A tryptophan in one of the target's strands is the landmark of this site, a broad aromatic surface that the binder's first two loops close around. It belongs to a single-stranded DNA-binding protein from unclassified Leifsonia, a member of a family that coats exposed single-stranded DNA. The binder is a nanobody. Every structure and outcome described here is computed, and none has been measured.

The target sequence, possibly one domain of the protein: MNDTITVTGVVATDPRHIVTTEGLSVTSFRLISTNTVYDVDADAWQNTRCNWFTVSAYRQLASNVAGCVSRGDPVLVTGRLTVREWSDGDDTSSRGITAEIEADAIGHDLAWGSATFARTVQGVRAVDVPSATAV

The starting nanobody: QVQLVESGGGLVQAGGSLRLSCAASGSIFLIPLMGWYRQAPGKQREVVATSTFGGRTAYADSVKGRFTISRDNDKNTVDLQMNNLKPEDTADYYCRAYVATDDGRDGDYWGQGTQVTVSS

Backbone model:
Amino acid sequence: MNDTITVTGVVATDPRHIVTTEGLSVTSFRLISTNTVYDVDADAWQNTRCNWFTVSAYRQLASNVAGCVSRGDPVLVTGRLTVREWSDGDDTSSRGITAEIEADAIGHDLAWGSATFARTVQGVRAVDVPSATAV
Amino acid sequence: QVQLVESGGGLVQAGGSLRLSCAASGSIFLIPLMGWYRQAPGKQREVVATSTFGGRTAYADSVKGRFTISRDNDKNTVDLQMNNLKPEDTADYYCRAYVATDDGRDGDYWGQGTQVTVSS
């Protein structure tokens, strides 16, 4: 069983969308999860620690993310967590650990603003779904 | 390296206004938190105003209604509009930011400070 995690954060890079040689749509982006809390005694926002994730989305979710998620967007992501070691080819100075999320769902975090939803079921227009359509 | 540079300090008469600005430069992915702190002679440094990347703000009681913090996430700047200044606002004002960097040096950074003097 894979570890499932839900995080909120800010999209730190423009999502990159590719199609693999096997025809699989993949979108990836970096996500920073900040721990900003209101300190009542100080009347101030504080930041204690940031966590960085690489988020990957596949298939239809990949296409939807590429079309509506941008750097700077506050989002909620739920999916499977994998922790990986990495190096950038220079073994003396650039090593690290990255947390990766294979996303099951991604949404804009409405605590920070609003969004307009358009249903992405092929062959179904928004006007055909009365409870979800705007005028 | 990440650097914070303040500007806009100076001498002003009581009741006047000043606008402080702070620009962050260097290896920056995102600045989750920016803020202004001040230190008057013989006193401890205190928070004045803070602003999150998502647009939430907070103010010390002593400046609420008179000071306005604003930030530009594209330019990585934070400004403090100070209106109706009082002699007790006289202090060194410091910009602080929590910065997420591309080189693994996430953390707090401070500017060198700018002096604000409010004469009666």

Residues are numbered sequentially along each chain as shown. The landmark is the target's Trp45. In the starting model, the binder's Leu33 (CDR1) and Thr50, Thr52, Arg56 and Thr57 (all CDR2) touch it. CDR1 also reaches the target's Val10, Ile32 and Thr34, while CDR3 lies over Asn47, Cys50 and Trp52. Two more features matter: the target's Trp112, at the edge of CDR2, and its Arg71, a positive charge near CDR1 and CDR3.

## Mutant 1: Phe53→Asp and Arg56→Gly

Both mutations fall in CDR2. In the starting design, Phe53 rests against the target's Val10 and Gly72, and Arg56 lies against Trp45 and Trp112. With both replaced, predicted affinity rises, and the pair is carried forward. Asp53 now sits only near Trp112, and Gly56 only near Trp45. Elsewhere, the binder's Phe29 shifts from Trp52 onto Val10 and Ile32, and its Asp102 forms a salt bridge with the target's Arg71. That new charge pairing may help, though the two mutations cannot be credited separately.

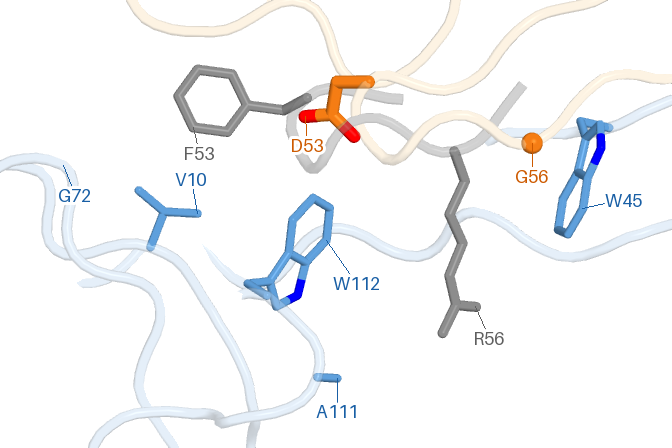
Close-up of Phe53→Asp and Arg56→Gly, old side chains gray and new ones orange, with the target's Val10, Trp45, Gly72, Ala111 and Trp112 in blue. Throughout, dashed lines are the polar contacts of just the one model drawn; only those that persist from model to model count as bonds in the text.

## Mutant 2: Asp53→Thr

Position 53 changes again, this time alone. Asp53 has only a loose approach to the target's Trp112 to lose. Predicted affinity falls sharply, so Asp53 stays. The model no longer settles on a reliable placement for the binder, which leaves no trustworthy contacts for Thr53. The slight contact made by Asp53 does not explain so large a drop.

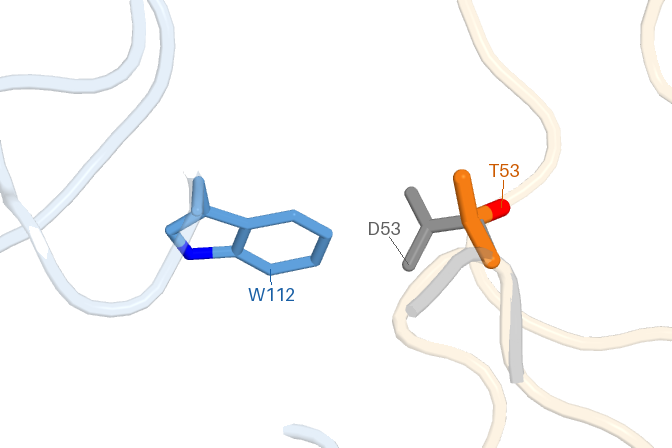
Close-up of Asp53→Thr beside the target's Trp112, with the mutant laid onto the earlier design's pose.

## Mutant 3: Leu33→Phe and Asp106→Glu

Leu33, in CDR1, nestles against the target's Trp45, Gln46 and Asn47. Asp106, in CDR3, hydrogen-bonds to Trp52 and lies against it. One mutation swaps a greasy side chain for a larger aromatic one; the other keeps the negative charge but lengthens its arm. The result is a steep fall in predicted affinity, and neither is kept. The binding pose is lost from the model. Both new side chains are bigger, so a lack of room is a fair guess, but the pair hides which one matters.

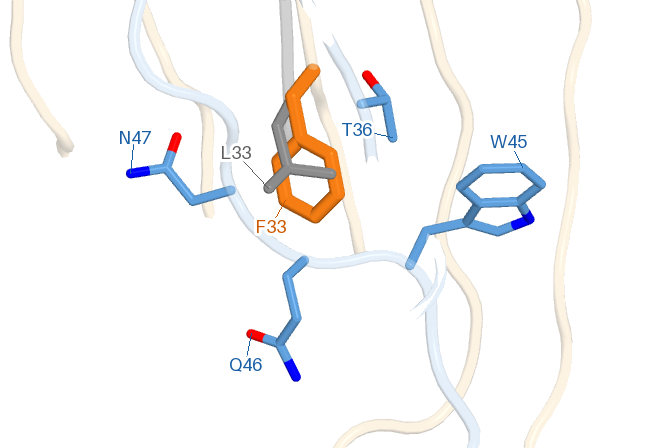
Close-up of Leu33→Phe, with the target's Thr36, Trp45, Gln46 and Asn47.

## Mutant 4: Asp53→Met and Thr57→Ile

In the best design so far, Asp53 merely approaches the target's Trp112, while the backbone of Thr57 hydrogen-bonds to Trp45. Predicted affinity rises with this pair, and both mutations are carried forward. Met53 now lies against Trp112. Ile57 stays close to Trp45 but without the backbone hydrogen bond, and Leu33 loses its touch on Gln46. A greasy side chain plausibly suits the tryptophan better than a charged one, although Ile57 may share the credit.

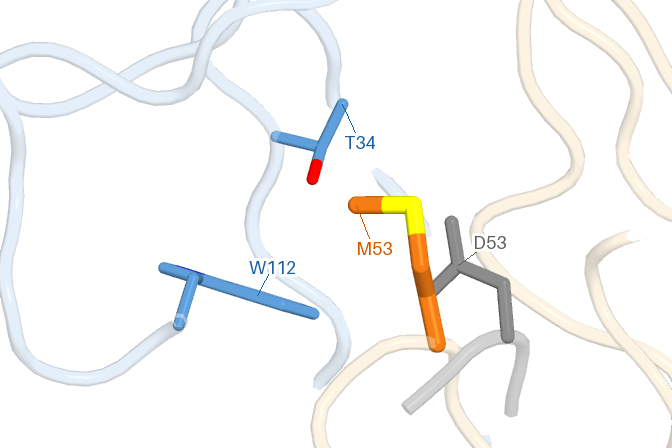
Close-up of Asp53→Met, with the target's Thr34 and Trp112.

## Mutant 5: Arg105→Thr

Arg105 sits in CDR3 and has no lasting contact with the target. Replacing it with a shorter, uncharged residue makes predicted affinity rise, and Thr105 joins the best design so far. Thr105 itself only comes near the target's Trp52. Around it, the binder's Leu33 regains Gln46 and Asn47 while giving up Thr36, Arg96 gains a hydrogen bond to Gln46, and Pro32 leaves Thr48. The benefit may come from removing a bulky charge that has no partner, since the new residue does little directly.

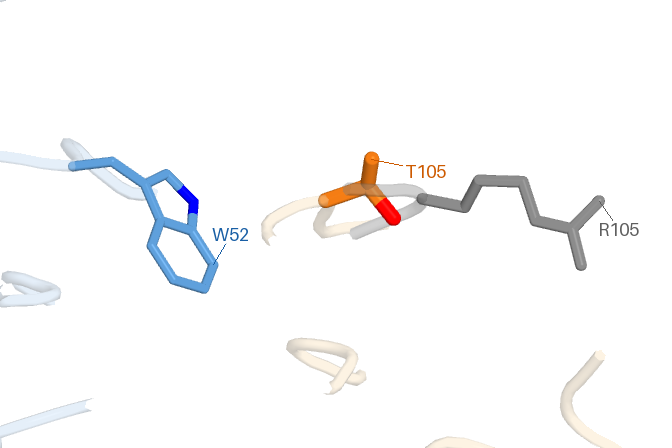
Close-up of Arg105→Thr near the target's Trp52, with the old binder laid onto the new pose.

## Mutant 6: Thr50→Phe and Asp106→Val

Here two hydrogen-bonding residues become greasy ones. The side chain of Thr50 (CDR2) bonds to the backbone of the target's Trp45, and that of Asp106 (CDR3) bonds to the backbone of Cys50 and to Trp52. Predicted affinity drops a long way, and the best design so far stands. No dependable pose remains. Neither Phe nor Val has a side chain able to hydrogen-bond, so the loss of those bonds is a likely cause, with the share of each unknown.

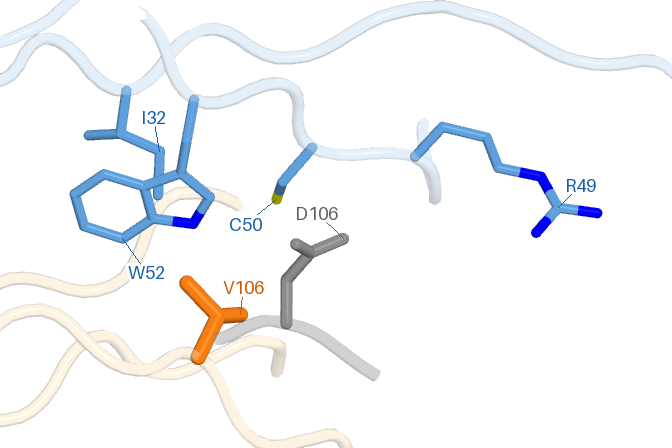
Close-up of Asp106→Val, with the target's Ile32, Arg49, Cys50 and Trp52.

## Mutant 7: Leu30→Met and Gly54→Lys

Leu30, in CDR1, touches the target's Val10; Gly54, in CDR2, lies close to Trp112 without really engaging it. Predicted affinity is essentially unchanged, and neither mutation is adopted. Met30 reaches both Val10 and Ile32, and Lys54 covers Trp112, but Met53 lets go of that same tryptophan. Met is greasy like Leu, which fits the lack of any penalty at position 30.

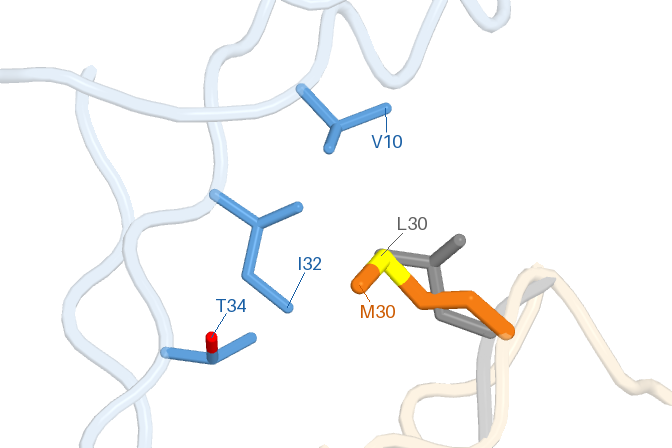
Close-up of Leu30→Met, with the target's Val10, Ile32 and Thr34.

## Mutant 8: Thr52→Val and Tyr98→Lys

Thr52 (CDR2) rests on the target's Thr36 and Trp45, and Tyr98 (CDR3) covers Asn47 and Cys50. This mutant's predicted affinity falls sharply, and the best design so far is untouched. Oddly, Val52 and Lys98 keep the same neighbors. The losses lie elsewhere: Arg96 drops its hydrogen bond to Gln46, and Asp106 its bond to the backbone of Cys50. Swapping an aromatic ring for a charged chain at 98 may be to blame, but Val52 is not cleared.

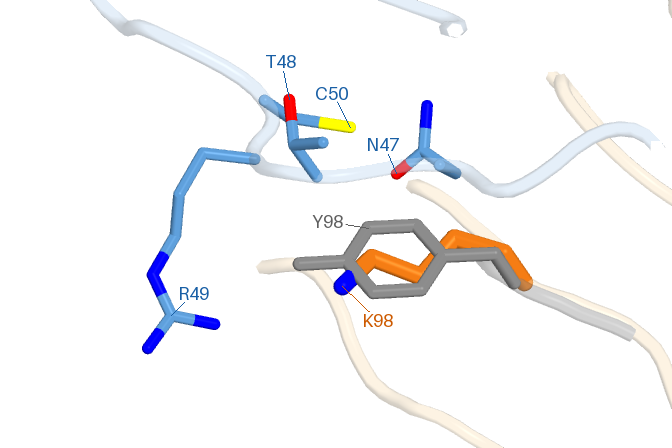
Close-up of Tyr98→Lys, with the target's Asn47, Thr48, Arg49 and Cys50.

## Mutant 9: Thr50→Asn and Met53→Asp

The side chain of Thr50 hydrogen-bonds to the backbone of the target's Trp45, and Met53 lies against Trp112. Changing both leaves predicted affinity about level, and the best design so far is retained. Asn50 preserves the bond and the contact with Trp45, as a polar side chain can. Asp53 only skirts Trp112, Leu30 loses Val10, and Arg96 loses Gln46. Evidently the Met53 contact is not indispensable in this setting.

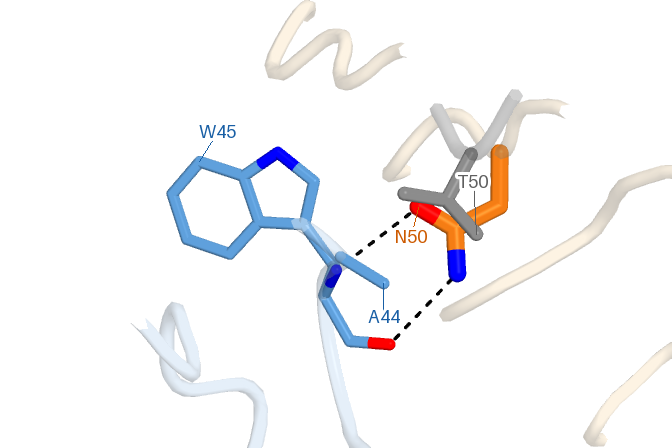
Close-up of Thr50→Asn, with the target's Ala44 and Trp45.

## Mutant 10: Tyr59→Asp and Tyr98→Glu

Two tyrosines become acids. Tyr59, in CDR2, sits near the target's Asp43, and Tyr98 covers Asn47 and Cys50. Predicted affinity plunges, and both tyrosines remain. The complex has no credible pose, so the new contacts cannot be read. An acid at 59 would face another negative charge, which probably hurts, while 98 loses its aromatic ring; the two effects stay entangled.

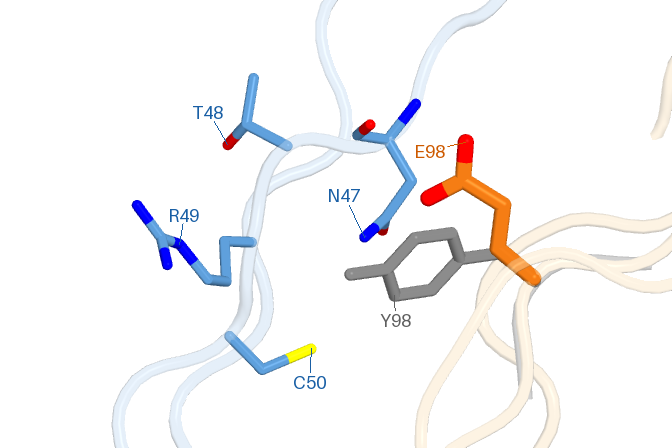
Close-up of Tyr98→Glu, with the target's Asn47, Thr48, Arg49 and Cys50 and the mutant laid onto the earlier design's pose.

## Mutant 11: Phe29→Glu and Asp102→Ser

Phe29, in CDR1, now covers the target's Val10, Val11, Ala12, Ile32 and Arg71. Asp102, in CDR3, holds its salt bridge with Arg71. For this double mutant, predicted affinity falls by a wide margin, and nothing is carried forward. Glu29 hovers near Ala12, Thr13 and Arg71, and Ser102 finds no stable contact. A greasy contact and a charge pairing vanish together, and either loss could weaken the modelled interface.

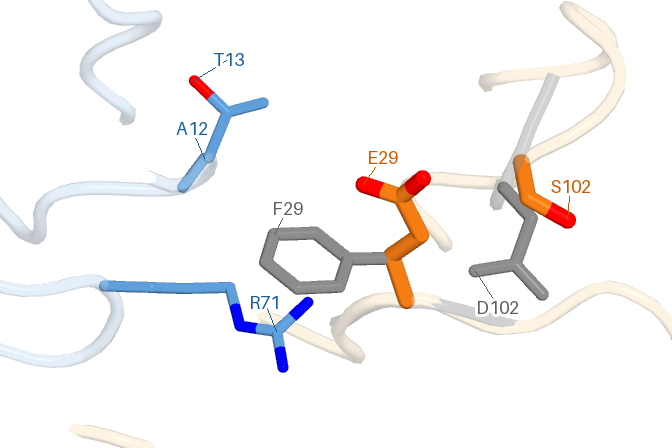
Close-up of Phe29→Glu and Asp102→Ser near the target's Ala12, Thr13 and Arg71, with the old binder laid onto the new pose.

## Mutant 12: Ile57→Tyr and Tyr98→Ser

Ile57 lies near the target's Trp45, and Tyr98 again covers Asn47 and Cys50. Predicted affinity falls, plainly though less steeply than in the worst mutants, and the best design so far holds. Tyr57 recovers a backbone hydrogen bond to Trp45, yet Ser98 keeps only Asn47, and Arg96 loses Gln46. The small Ser98 probably covers too little surface, with Tyr57's part uncertain.

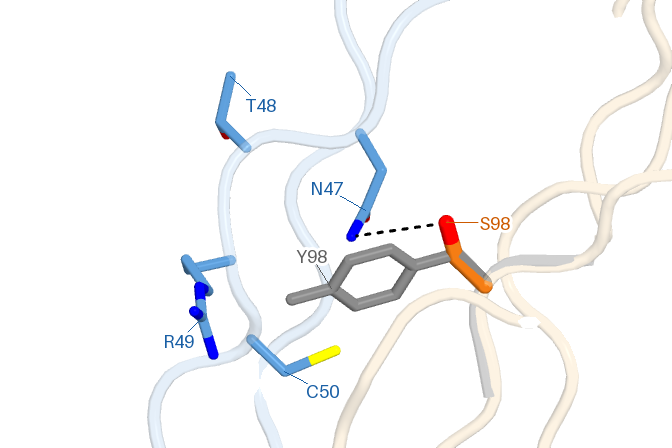
Close-up of Tyr98→Ser, with the target's Asn47, Thr48, Arg49 and Cys50.

## Mutant 13: Thr52→Ile and Gly104→Asn

Thr52 rests on the target's Thr36 and Trp45, while Gly104, in CDR3, passes close to Trp52. Both mutations add bulk. Predicted affinity collapses, and the mutant is set aside. The model offers no firm placement. Crowding is a reasonable suspicion at either position, but nothing here tells them apart.

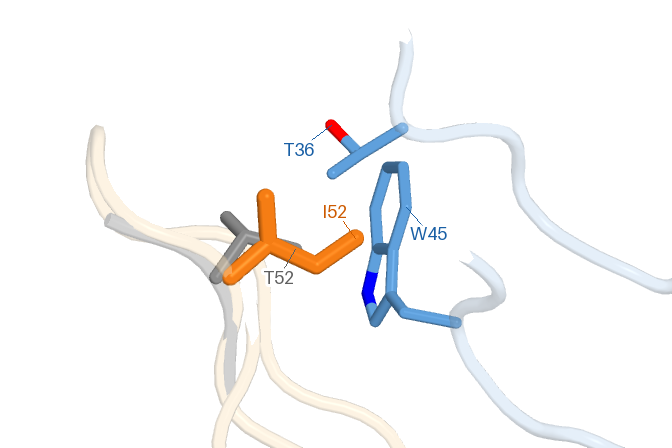
Close-up of Thr52→Ile, with the target's Thr36 and Trp45 and the mutant laid onto the earlier design's pose.

## Mutant 14: Gly54→Lys

This mutation appeared earlier beside Leu30→Met and now stands alone. Gly54 only nears the target's Trp112. Predicted affinity stays put, and Gly54 is kept. Lys54 settles against Trp112 while Met53 withdraws from it. One contact seems to replace another, which would account for the flat result.

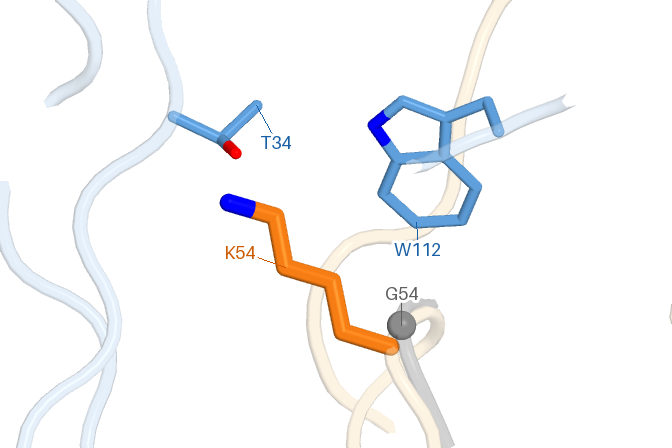
Close-up of Gly54→Lys, with the target's Thr34 and Trp112.

## Mutant 15: Gly56→Asn

Gly56, in CDR2, comes near the target's Trp45 without covering it. Giving it a polar side chain produces no real change in predicted affinity, and Gly56 remains. Asn56 does lie against Trp45, but the added contact earns nothing visible, perhaps because other binder residues already cover that tryptophan.

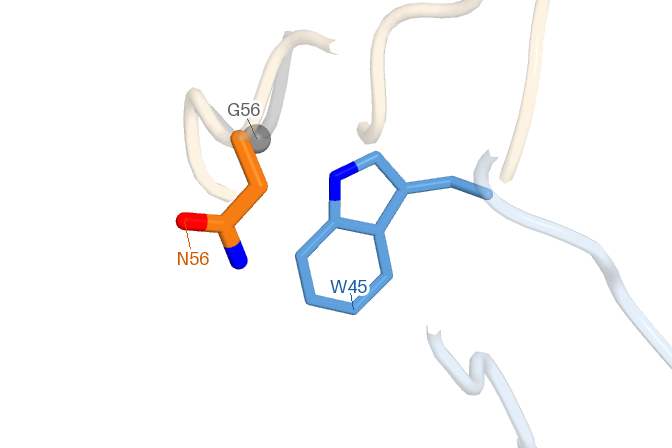
Close-up of Gly56→Asn, with the target's Trp45.

## Mutant 16: Gly54→Ile and Tyr59→Ser

Gly54 borders the target's Trp112, and Tyr59 borders Asp43. Predicted affinity falls heavily, leaving the best design so far in place. Ile54 packs against Trp112, Ser59 still hovers by Asp43, and Ile57 gains a backbone hydrogen bond to Trp45; only Arg96's bond to Gln46 goes. These contacts do not explain the size of the fall. Lys54 is tolerated, so losing Tyr59's ring is one suspect, but Ile54 is another.

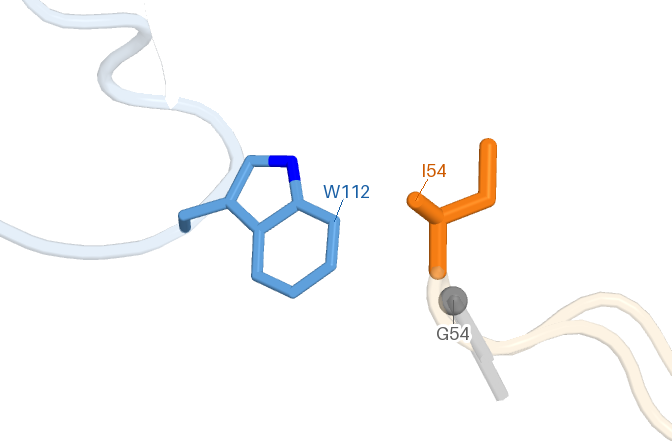
Close-up of Gly54→Ile, with the target's Trp112.

## Mutant 17: Tyr98→Gly and Asp102→Gly

Tyr98 covers the target's Asn47 and Cys50, and Asp102 pairs with Arg71. Stripping both side chains sends predicted affinity down sharply, and neither change is kept. Gly98 barely meets Asn47, Gly102 only nears Trp52, and Asp106 loses its bond to the backbone of Cys50. Glycine offers neither ring nor charge, so both lost interactions may contribute.

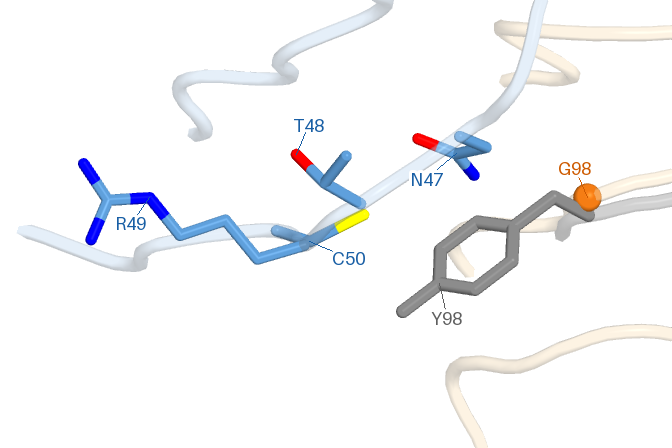
Close-up of Tyr98→Gly, with the target's Asn47, Thr48, Arg49 and Cys50.

## The overall best

The overall best is mutant 5, which differs from the start by Phe53→Met, Arg56→Gly, Thr57→Ile and Arg105→Thr. Its predicted affinity is far above that of the starting design, and its modelled interface is confident.

The best nanobody: QVQLVESGGGLVQAGGSLRLSCAASGSIFLIPLMGWYRQAPGKQREVVATSTMGGGIAYADSVKGRFTISRDNDKNTVDLQMNNLKPEDTADYYCRAYVATDDGTDGDYWGQGTQVTVSS

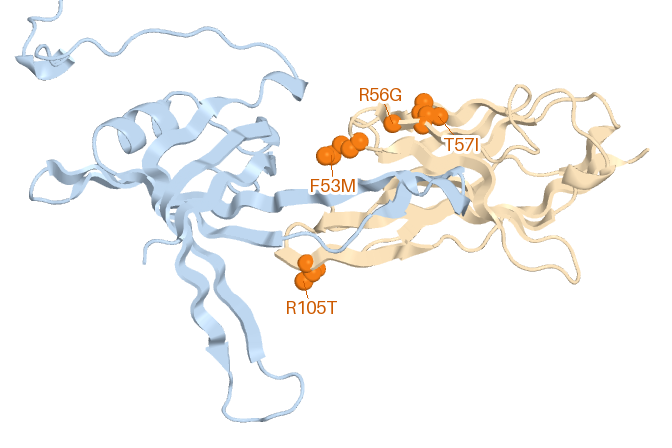
The whole complex, target pale blue and binder pale orange, with the side chains that differ from the start as orange spheres.

## What this target wants from a binder

The predictions favor a greasy CDR1 against the target's Val10, Ile32 and Trp45. Phe29 and Leu33 look important, though each was tested only alongside another mutation; Leu30 can become Met at no visible cost.

In CDR2, position 50 wants a small polar side chain that bonds to the backbone of Trp45: Thr and Asn both serve, while Phe failed in company. Thr52 is best left alone, since Val and Ile both sat in much weaker mutants. Position 53 accepts Met or Asp but not Thr, for reasons the contacts do not show. Position 54 tolerates Lys, and position 56 Gly or Asn. Tyr59 deserves caution, and an acid there would face the target's Asp43.

In CDR3, every replacement of Tyr98, whether charged or small, accompanied a fall, so an aromatic ring over Asn47 and Cys50 is the safest choice. Asp102 suits Arg71, and Asp106 suits Cys50 and Trp52, again with partners clouding the proof. At 105, Thr is predicted to be better than Arg, the clearest single gain.

Above all, the predictions advise against trading the polar anchors for greasy residues, adding bulk around Trp45 and Trp52, or judging a mutation by contact alone: new contacts with Trp45 or Trp112 often bring no gain.